# Editing a minibinder against a Gigaspora rosea PAS domain-containing protein

The target was a PAS domain-containing protein from Gigaspora rosea.

Target sequence, possibly a single domain: MSSPLMMLSKSENSNFIDLVYNFDWSSTPLGSMDSWDPVLKNATNLCLKTEFPMCMFIDPSNWIILHNKAFVPLIKRTEPALGKRTKDYWPDIYAIYHNVEFNRITTTGKGLYYKDRQHRNGYDEETYSSYTLSPIFKSDATICAICCLAQETTQQDLNTRRLKLLEEFDHLTSS

Starting minibinder: MTEEEKEREEIEERRAQLIAQLSILKIFYEFAQHETKANGLENNPQEQMIAREFRRVIKKYEKAIAELDAKLQ

Predicted starting complex, target first:
Amino acid sequence: MSSPLMMLSKSENSNFIDLVYNFDWSSTPLGSMDSWDPVLKNATNLCLKTEFPMCMFIDPSNWIILHNKAFVPLIKRTEPALGKRTKDYWPDIYAIYHNVEFNRITTTGKGLYYKDRQHRNGYDEETYSSYTLSPIFKSDATICAICCLAQETTQQDLNTRRLKLLEEFDHLTSS
Amino acid sequence: MTEEEKEREEIEERRAQLIAQLSILKIFYEFAQHETKANGLENNPQEQMIAREFRRVIKKYEKAIAELDAKLQ
Repeated sequence: MSSPLMMLSKSENSNFIDLVYNFDWSSTPLGSMDSWDPVLKNATNLCLKTEFPMCMFIDPSNWIILHNKAFVPLIKRTEPALGKRTKDYWPDIYAIYHNVEFNRITTTGKGLYYKDRQHRNGYDEETYSSYTLSPIFKSDATICAICCLAQETTQQDLNTRRLKLLEEFDHLTSS
Repeated sequence: MTEEEKEREEIEERRAQLIAQLSILKIFYEFAQHETKANGLENNPQEQMIAREFRRVIKKYEKAIAELDAKLQ
């Protein structure tokens, strides 16, 4: 019997997870997933399984986009983002926001948080989001990715989902 | 592959898994803490309970990783 605490439909999330794993990563600067660092591979799997909107910017030389299904409604373009360089996919947002933000994170090793931040670009509609940008460190303590966690919902809804997530993570330490 | 090489490889694989899990868990913790502060809820009992649970599980991961590190030295 599945938990009454709600996650994305398994079949819908599984289809998106399959799309990401079947994506031709070897055509990107990252190379095939088999070649990725084990920490990055495991973080990717967790990102894909979570119901919270998450987007990873992988490899400081390229900032290649990988996101979960929950992040899809936050993308305001019809073109696919997976595997694209952030600079190429969001050129105006990158020039104004991401370039400075990613440089700050890679320099300091510390994450950033923005509450209800308005993003502007030269050609697209204004957007608002609350989000963090956090470095993901490999075993050798170098940064392999920056992870965006974004959310806009009531605090009560978030806390219910956070408690479910905590139960899952707590259980995983025993597996 | 020797038995010793196989065991070390299994420990490294588990360690990488735990590191990734902890990294993601910390992202959720930091976001929750930032949101609590931004909403003025630092003294809310539910927010405090959730923060304590994050810290407890984070410490559990840190201990598990430290135990694996000891085996790899």

All structures and effects on binding described here were computed, not measured.

## Step 1: F31I and L41V

The variant with F31I and L41V was predicted to perform far worse than the starting design, which was kept. In the binder's first helix, F31 had rested against target residues Y113, S130, Y131, T132, L149 and Q151. Isoleucine no longer reached Y113 or S130, and the salt bridge from binder E35 to target K115 also disappeared. In the binder's loop, L41V gave up only a faint touch on target Q155. The missing aromatic ring looked the likelier cause, though the edits were not separated.

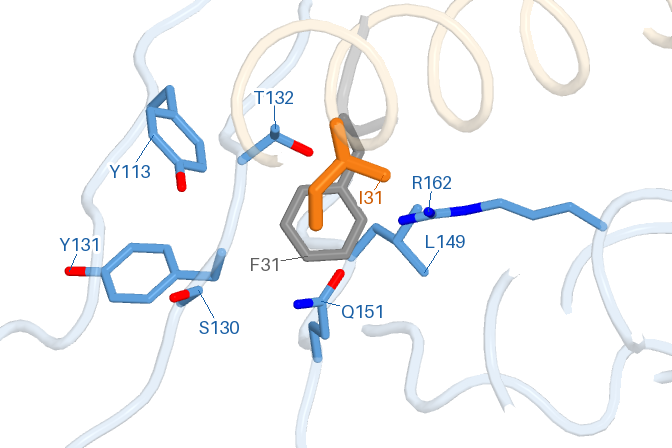
F31I, with the old side chain in gray, the new one in orange, and target residues including Y113, S130 and L149 in blue. Each close-up shows one of several predicted models, with close polar atoms joined by dashes; some don't hold up in repeat predictions, and the text doesn't count them.

## Step 2: A20G and F28H

The binder bearing A20G and F28H was predicted to engage the target less tightly than the starting design. Both edits thinned the contacts of the first helix. A20 had nestled against target V39, N42 and A43, which glycine only grazed. Histidine at 28 stayed against target F52, L149 and L165 but lost M54. Binder Q21 also left target F169, and E35 lost its salt bridge. Either edit could have hurt by removing nonpolar surface, and glycine also tends to loosen helices.

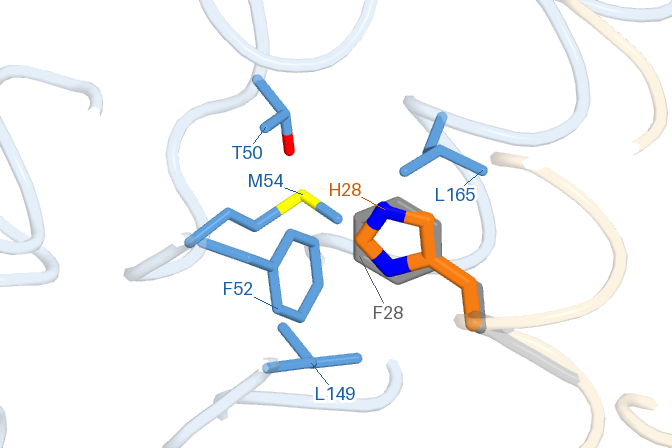
F28H beside target F52, M54, L149 and L165.

## Step 3: R15Q and A16M

With R15Q and A16M, predicted binding went down. In the first helix, R15 had hydrogen-bonded to target S139, whereas glutamine found no lasting partner. Methionine at 16 kept alanine's contact with target P38 and extended to V39 and S139. That added reach may not have repaid the lost bond, or the longer side chain may itself have fitted poorly.

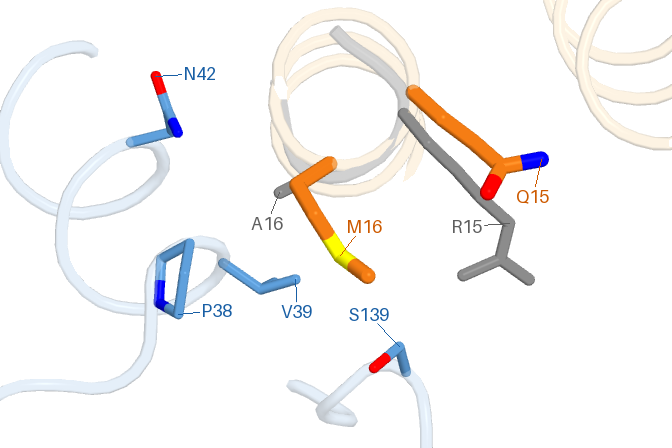
A16M and R15Q near target P38, V39, N42 and S139.

## Step 4: M49E and A64L

The bottom line on M49E and A64L was improved predicted binding. Both sat in the second helix. M49 had leaned on target L163, a contact that glutamate gave up. A64 had made no consistent contact, but the longer leucine reached target T173. Leucine may have usefully extended the interface, while glutamate may have suited a position open to solvent; neither could be credited alone. Both were carried forward in the best design so far.

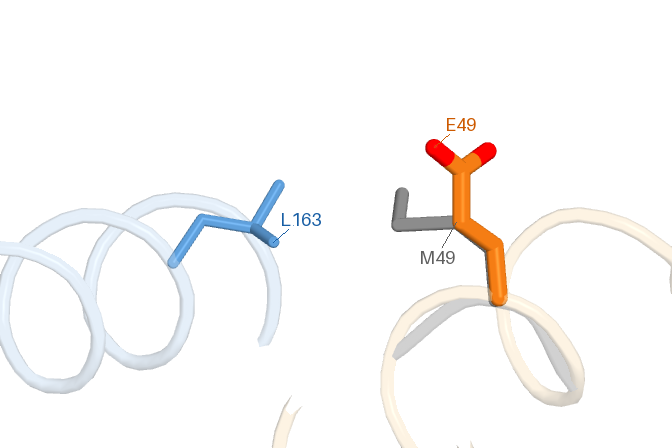
M49E beside target L163.

## Step 5: A20I and L41K

Swapping in A20I and L41K left a far weaker predicted binder than the best design so far. Isoleucine at 20 met target V39 and N42 but not A43. Around it, binder A16, Q17 and I19 lost their respective contacts with target P38, N42 and V39. This suggested that a bulky, branched side chain had pushed that stretch of helix away. Lysine in the loop lost only a glancing contact with target Q155.

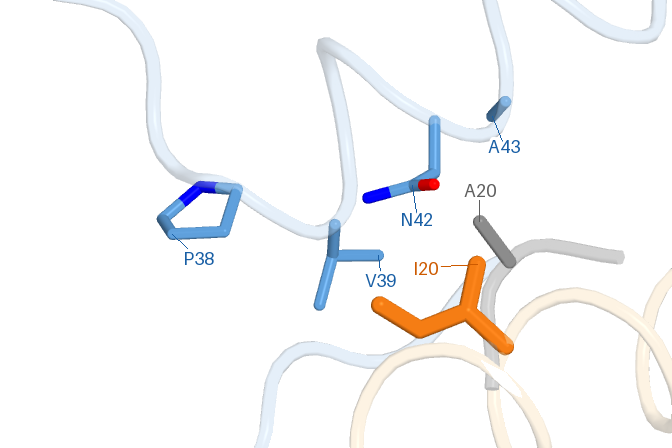
A20I against target P38, V39, N42 and A43.

## Step 6: Q21L and N39S

In the predictions, the variant with Q21L and N39S performed far worse than the best design so far. Leucine at 21 lay against the same target residues as glutamine had: L46, F169 and L172. Further along the first helix, N39 had hydrogen-bonded to target Q155, while the shorter serine merely brushed K115. Losing that bond may have mattered, but the contacts did not explain so large a drop.

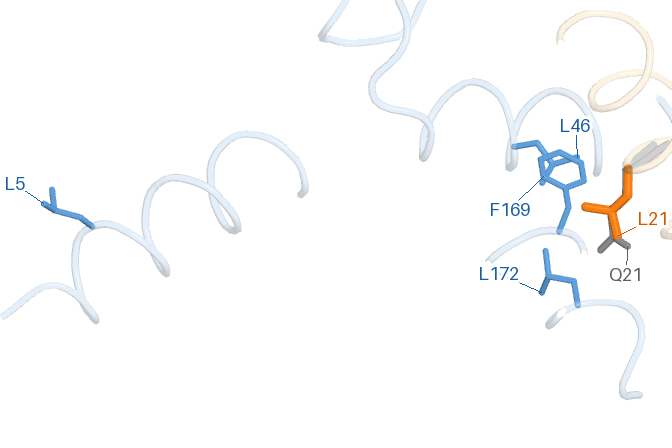
Q21L among target L5, L46, F169 and L172.

## Step 7: S23Q and T36S

The binder bearing S23Q and T36S was modelled as engaging the target more tightly than the best design so far. S23, in the first helix, had lacked a stable partner. Glutamine lay against target F137 and hydrogen-bonded to its backbone, apparently spanning a gap too wide for serine. T36S only removed a light touch on target Q155. The new bond was a plausible source of the gain, although it was not tested alone. Both edits were carried forward.

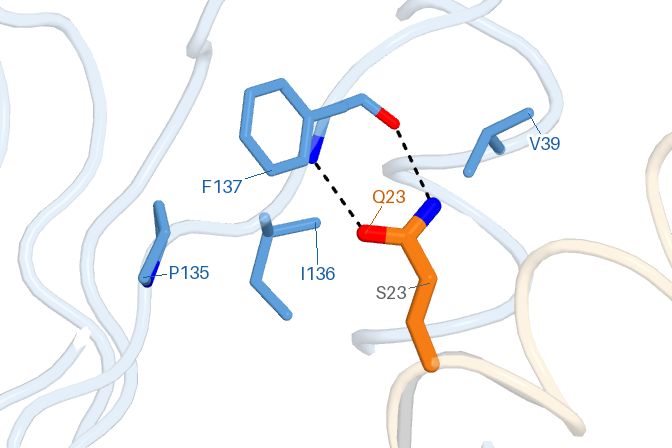
S23Q near target V39, P135, I136 and F137.

## Step 8: A16G and Y61F

Computed binding fell with A16G and Y61F. Glycine lost alanine's contact with target P38, and nearby binder residues Q17, I19 and A20 also shed contacts. In the second helix, phenylalanine at 61 stayed against target F169 and T173 but lacked the hydroxyl that had bonded to the F169 backbone. Binder A38 gained target Y113, and binder E53 reached target L166 but came close to the similarly charged D170. Either edit could have caused the decline.

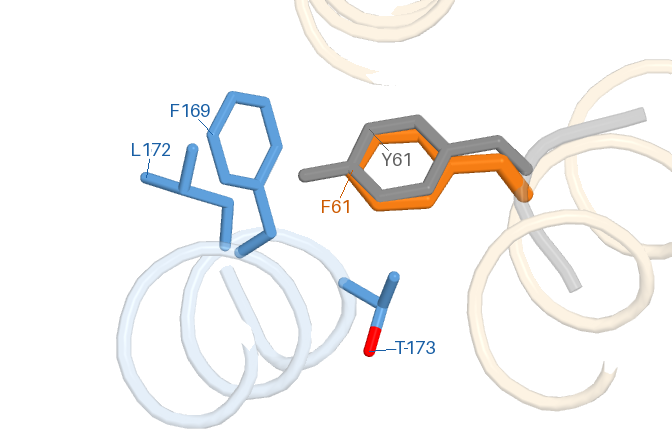
Y61F beside target F169, L172 and T173.

## Step 9: F28M and Q46A

The verdict on F28M and Q46A was poorer predicted binding. Methionine at 28 kept target L149 and L165 and picked up T50, but lost F52 and M54. Binder I24 also left target A43. In the second helix, Q46A removed just a marginal contact with target N159. A flexible chain probably filled the hydrophobic patch less well than the flat ring, though Q46A could have contributed.

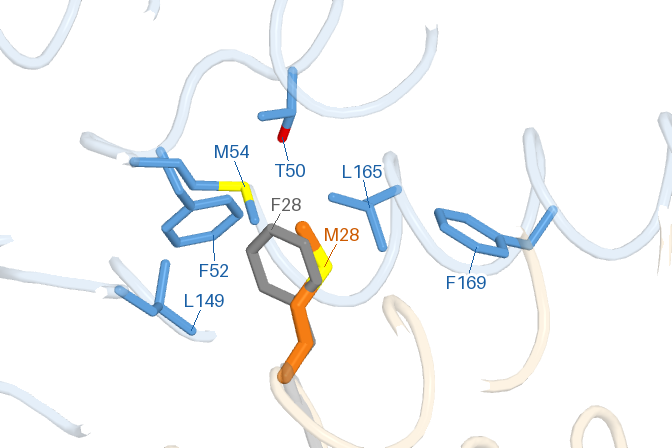
F28M among target T50, F52, M54, L149 and L165.

## Step 10: Q23L and E47D

Introducing Q23L and E47D left the design a weaker binder in the predictions. Leucine's side chain could not hydrogen-bond to the backbone of target F137, and it only skimmed V39, I136 and F137. In the second helix, aspartate at 47 preserved glutamate's hydrogen bond to target N159. The visible loss was therefore at 23, supporting the idea that glutamine's polar tip mattered there.

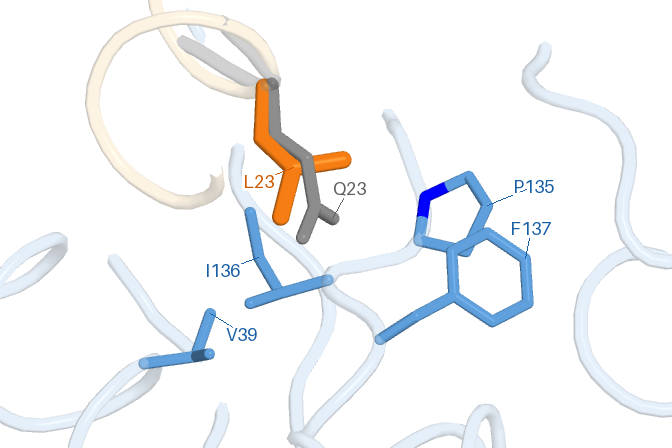
Q23L near target V39, P135, I136 and F137.

## Step 11: F28N and E35Q

The variant with F28N and E35Q was predicted to perform about on par with the best design so far, and was not kept. Asparagine at 28 made only weak contact with the hydrophobic patch. Glutamine at 35 gave up the salt bridge to target K115 and the hydrogen bond to Y113, but stayed against Y113 and bonded to Q151 and R162.

Binder A38 gained contact with target Y113 and bonded through its own backbone to K115. Meanwhile, binder I24 lost target A43 and M54, and binder N39 lost its bond to target Q155. The rearranged polar network may have offset the missing ring, so the tie did not show that either edit was harmless alone.

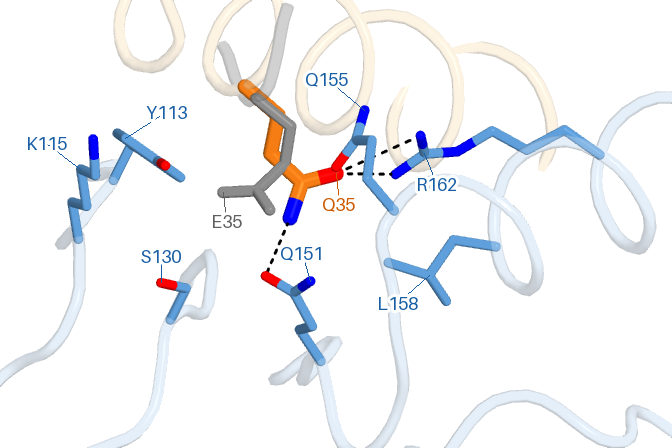
E35Q with target Y113, K115, Q151, Q155 and R162.

## Step 12: R14H and L41I

The binder bearing R14H and L41I was expected to engage the target about as tightly as the best design so far, which stayed in place. Histidine in the first helix lost arginine's hydrogen bond to the backbone of target L172. Isoleucine in the loop lay against target Q155 as leucine had. The bond from R14 thus seemed dispensable in this setting.

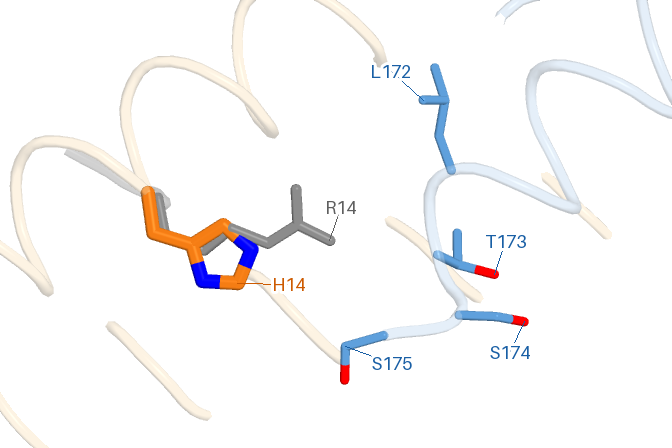
R14H near target L172, T173, S174 and S175.

## Step 13: F28H and Q46E

With F28H and Q46E, modelled binding went down. As in step 2, histidine kept target F52, L149 and L165 but missed M54. Glutamate at 46 only grazed target Q156 and N159, and binder N39 lost its bond to target Q155. F28H had now fared worse alongside different partner edits, strengthening the inference that a smaller, more polar ring suited this patch less well.

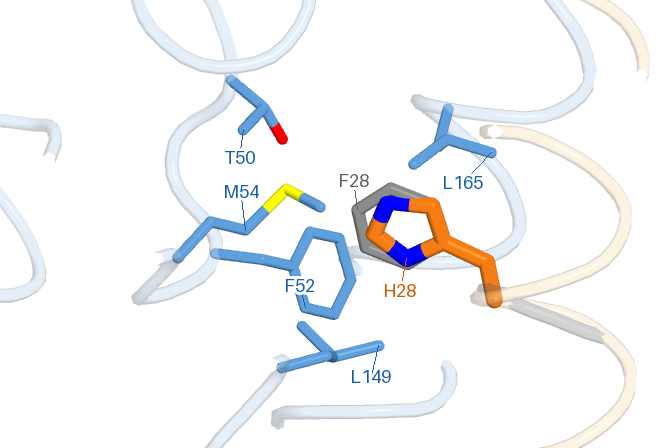
F28H with target T50, F52, M54, L149 and L165.

## Step 14: A32V and L41K

The upshot of A32V and L41K was essentially unchanged predicted binding, and neither was kept. Valine in the first helix met target R162 as alanine had, while lysine lost the loop's contact with target Q155. Binder A38 gained target Y113, but binder N39 lost its bond to Q155 and binder V57 left target F169. Because L41K was tolerated here, A20I became the likelier cause of the large drop in step 5.

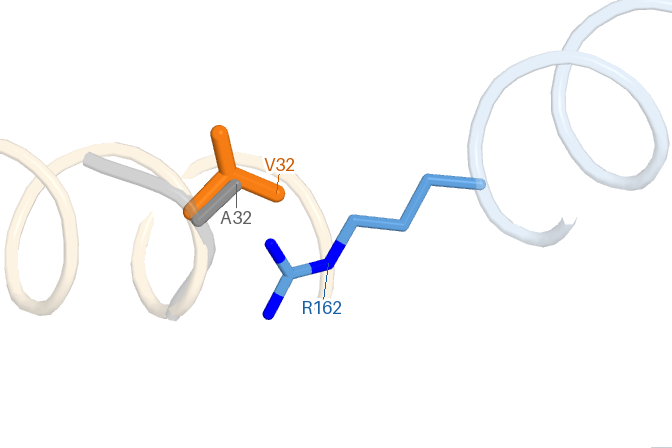
A32V beside target R162.

## Step 15: A16S and Q46H

Swapping in A16S and Q46H left an about equally good predicted binder, and the edits were not adopted. Serine, close to alanine in size, preserved the contact with target P38. Histidine at 46 stayed on the fringe, brushing target N159 and L163. Binder V57 lost target F169 without an evident net cost.

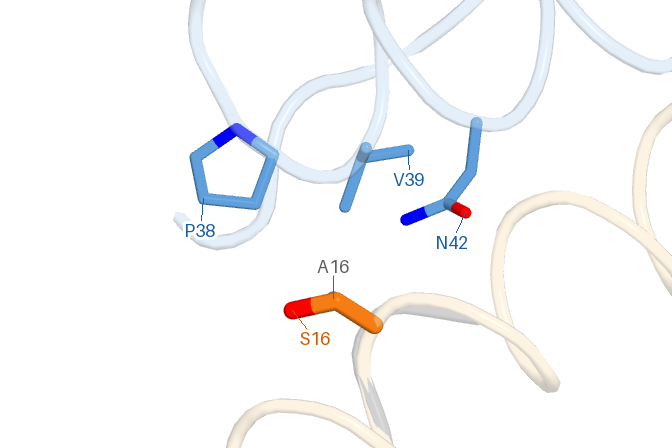
A16S near target P38, V39 and N42.

## The final design: S23Q, T36S, M49E and A64L

The best design overall emerged from step 7 and included the edits from step 4. Its predicted binding was far better than that of the starting design, and its interface was modelled with confidence.

Final sequence: MTEEEKEREEIEERRAQLIAQLQILKIFYEFAQHESKANGLENNPQEQEIAREFRRVIKKYEKLIAELDAKLQ

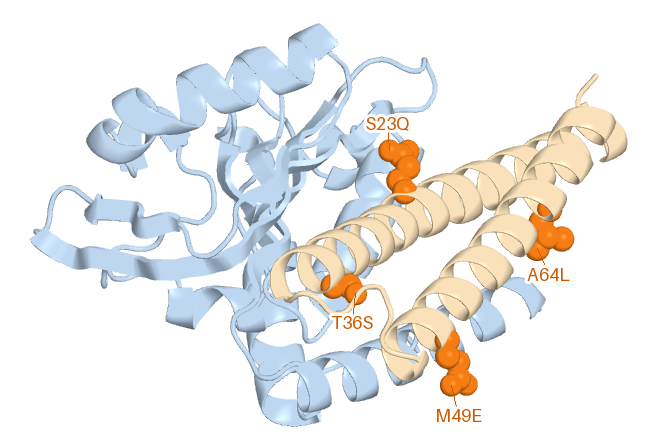
The whole final complex, with the target in pale blue, the binder in pale orange, and the side chains changed from the start as orange spheres.

## What this target wants from a binder

The predictions favored a hydrophobic face on the binder's first helix, built from I24, L25, I27, F28 and F31. Phenylalanine appeared to suit both 28, against target F52, M54, L149 and L165, and 31, against the surface around target Y113 and Y131. Designs with smaller side chains there fared worse, except when F28N came with E35Q. Near target P38 to A43, small residues were favored: alanine at binder position 20, and alanine or serine at 16.

Around that core, the favored design used polar side chains with enough reach, including Q23 to the backbone of target F137, E35 to target Y113 and K115, and N39 to target K115 and Q155. Its second helix laid I50, F54, V57, Y61 and L64 along the target helix from N159 to T173, while binder R56 and K60 paired with target D170. Binder positions 14, 32, 41 and 46 tolerated some substitutions.

Since edits always came in pairs, preferences at single positions remained inferences. Within that limit, the predictions argued against glycine or bulky residues at 16 and 20, leucine at 23, removing the Y61 hydroxyl, and combining Q21L with N39S.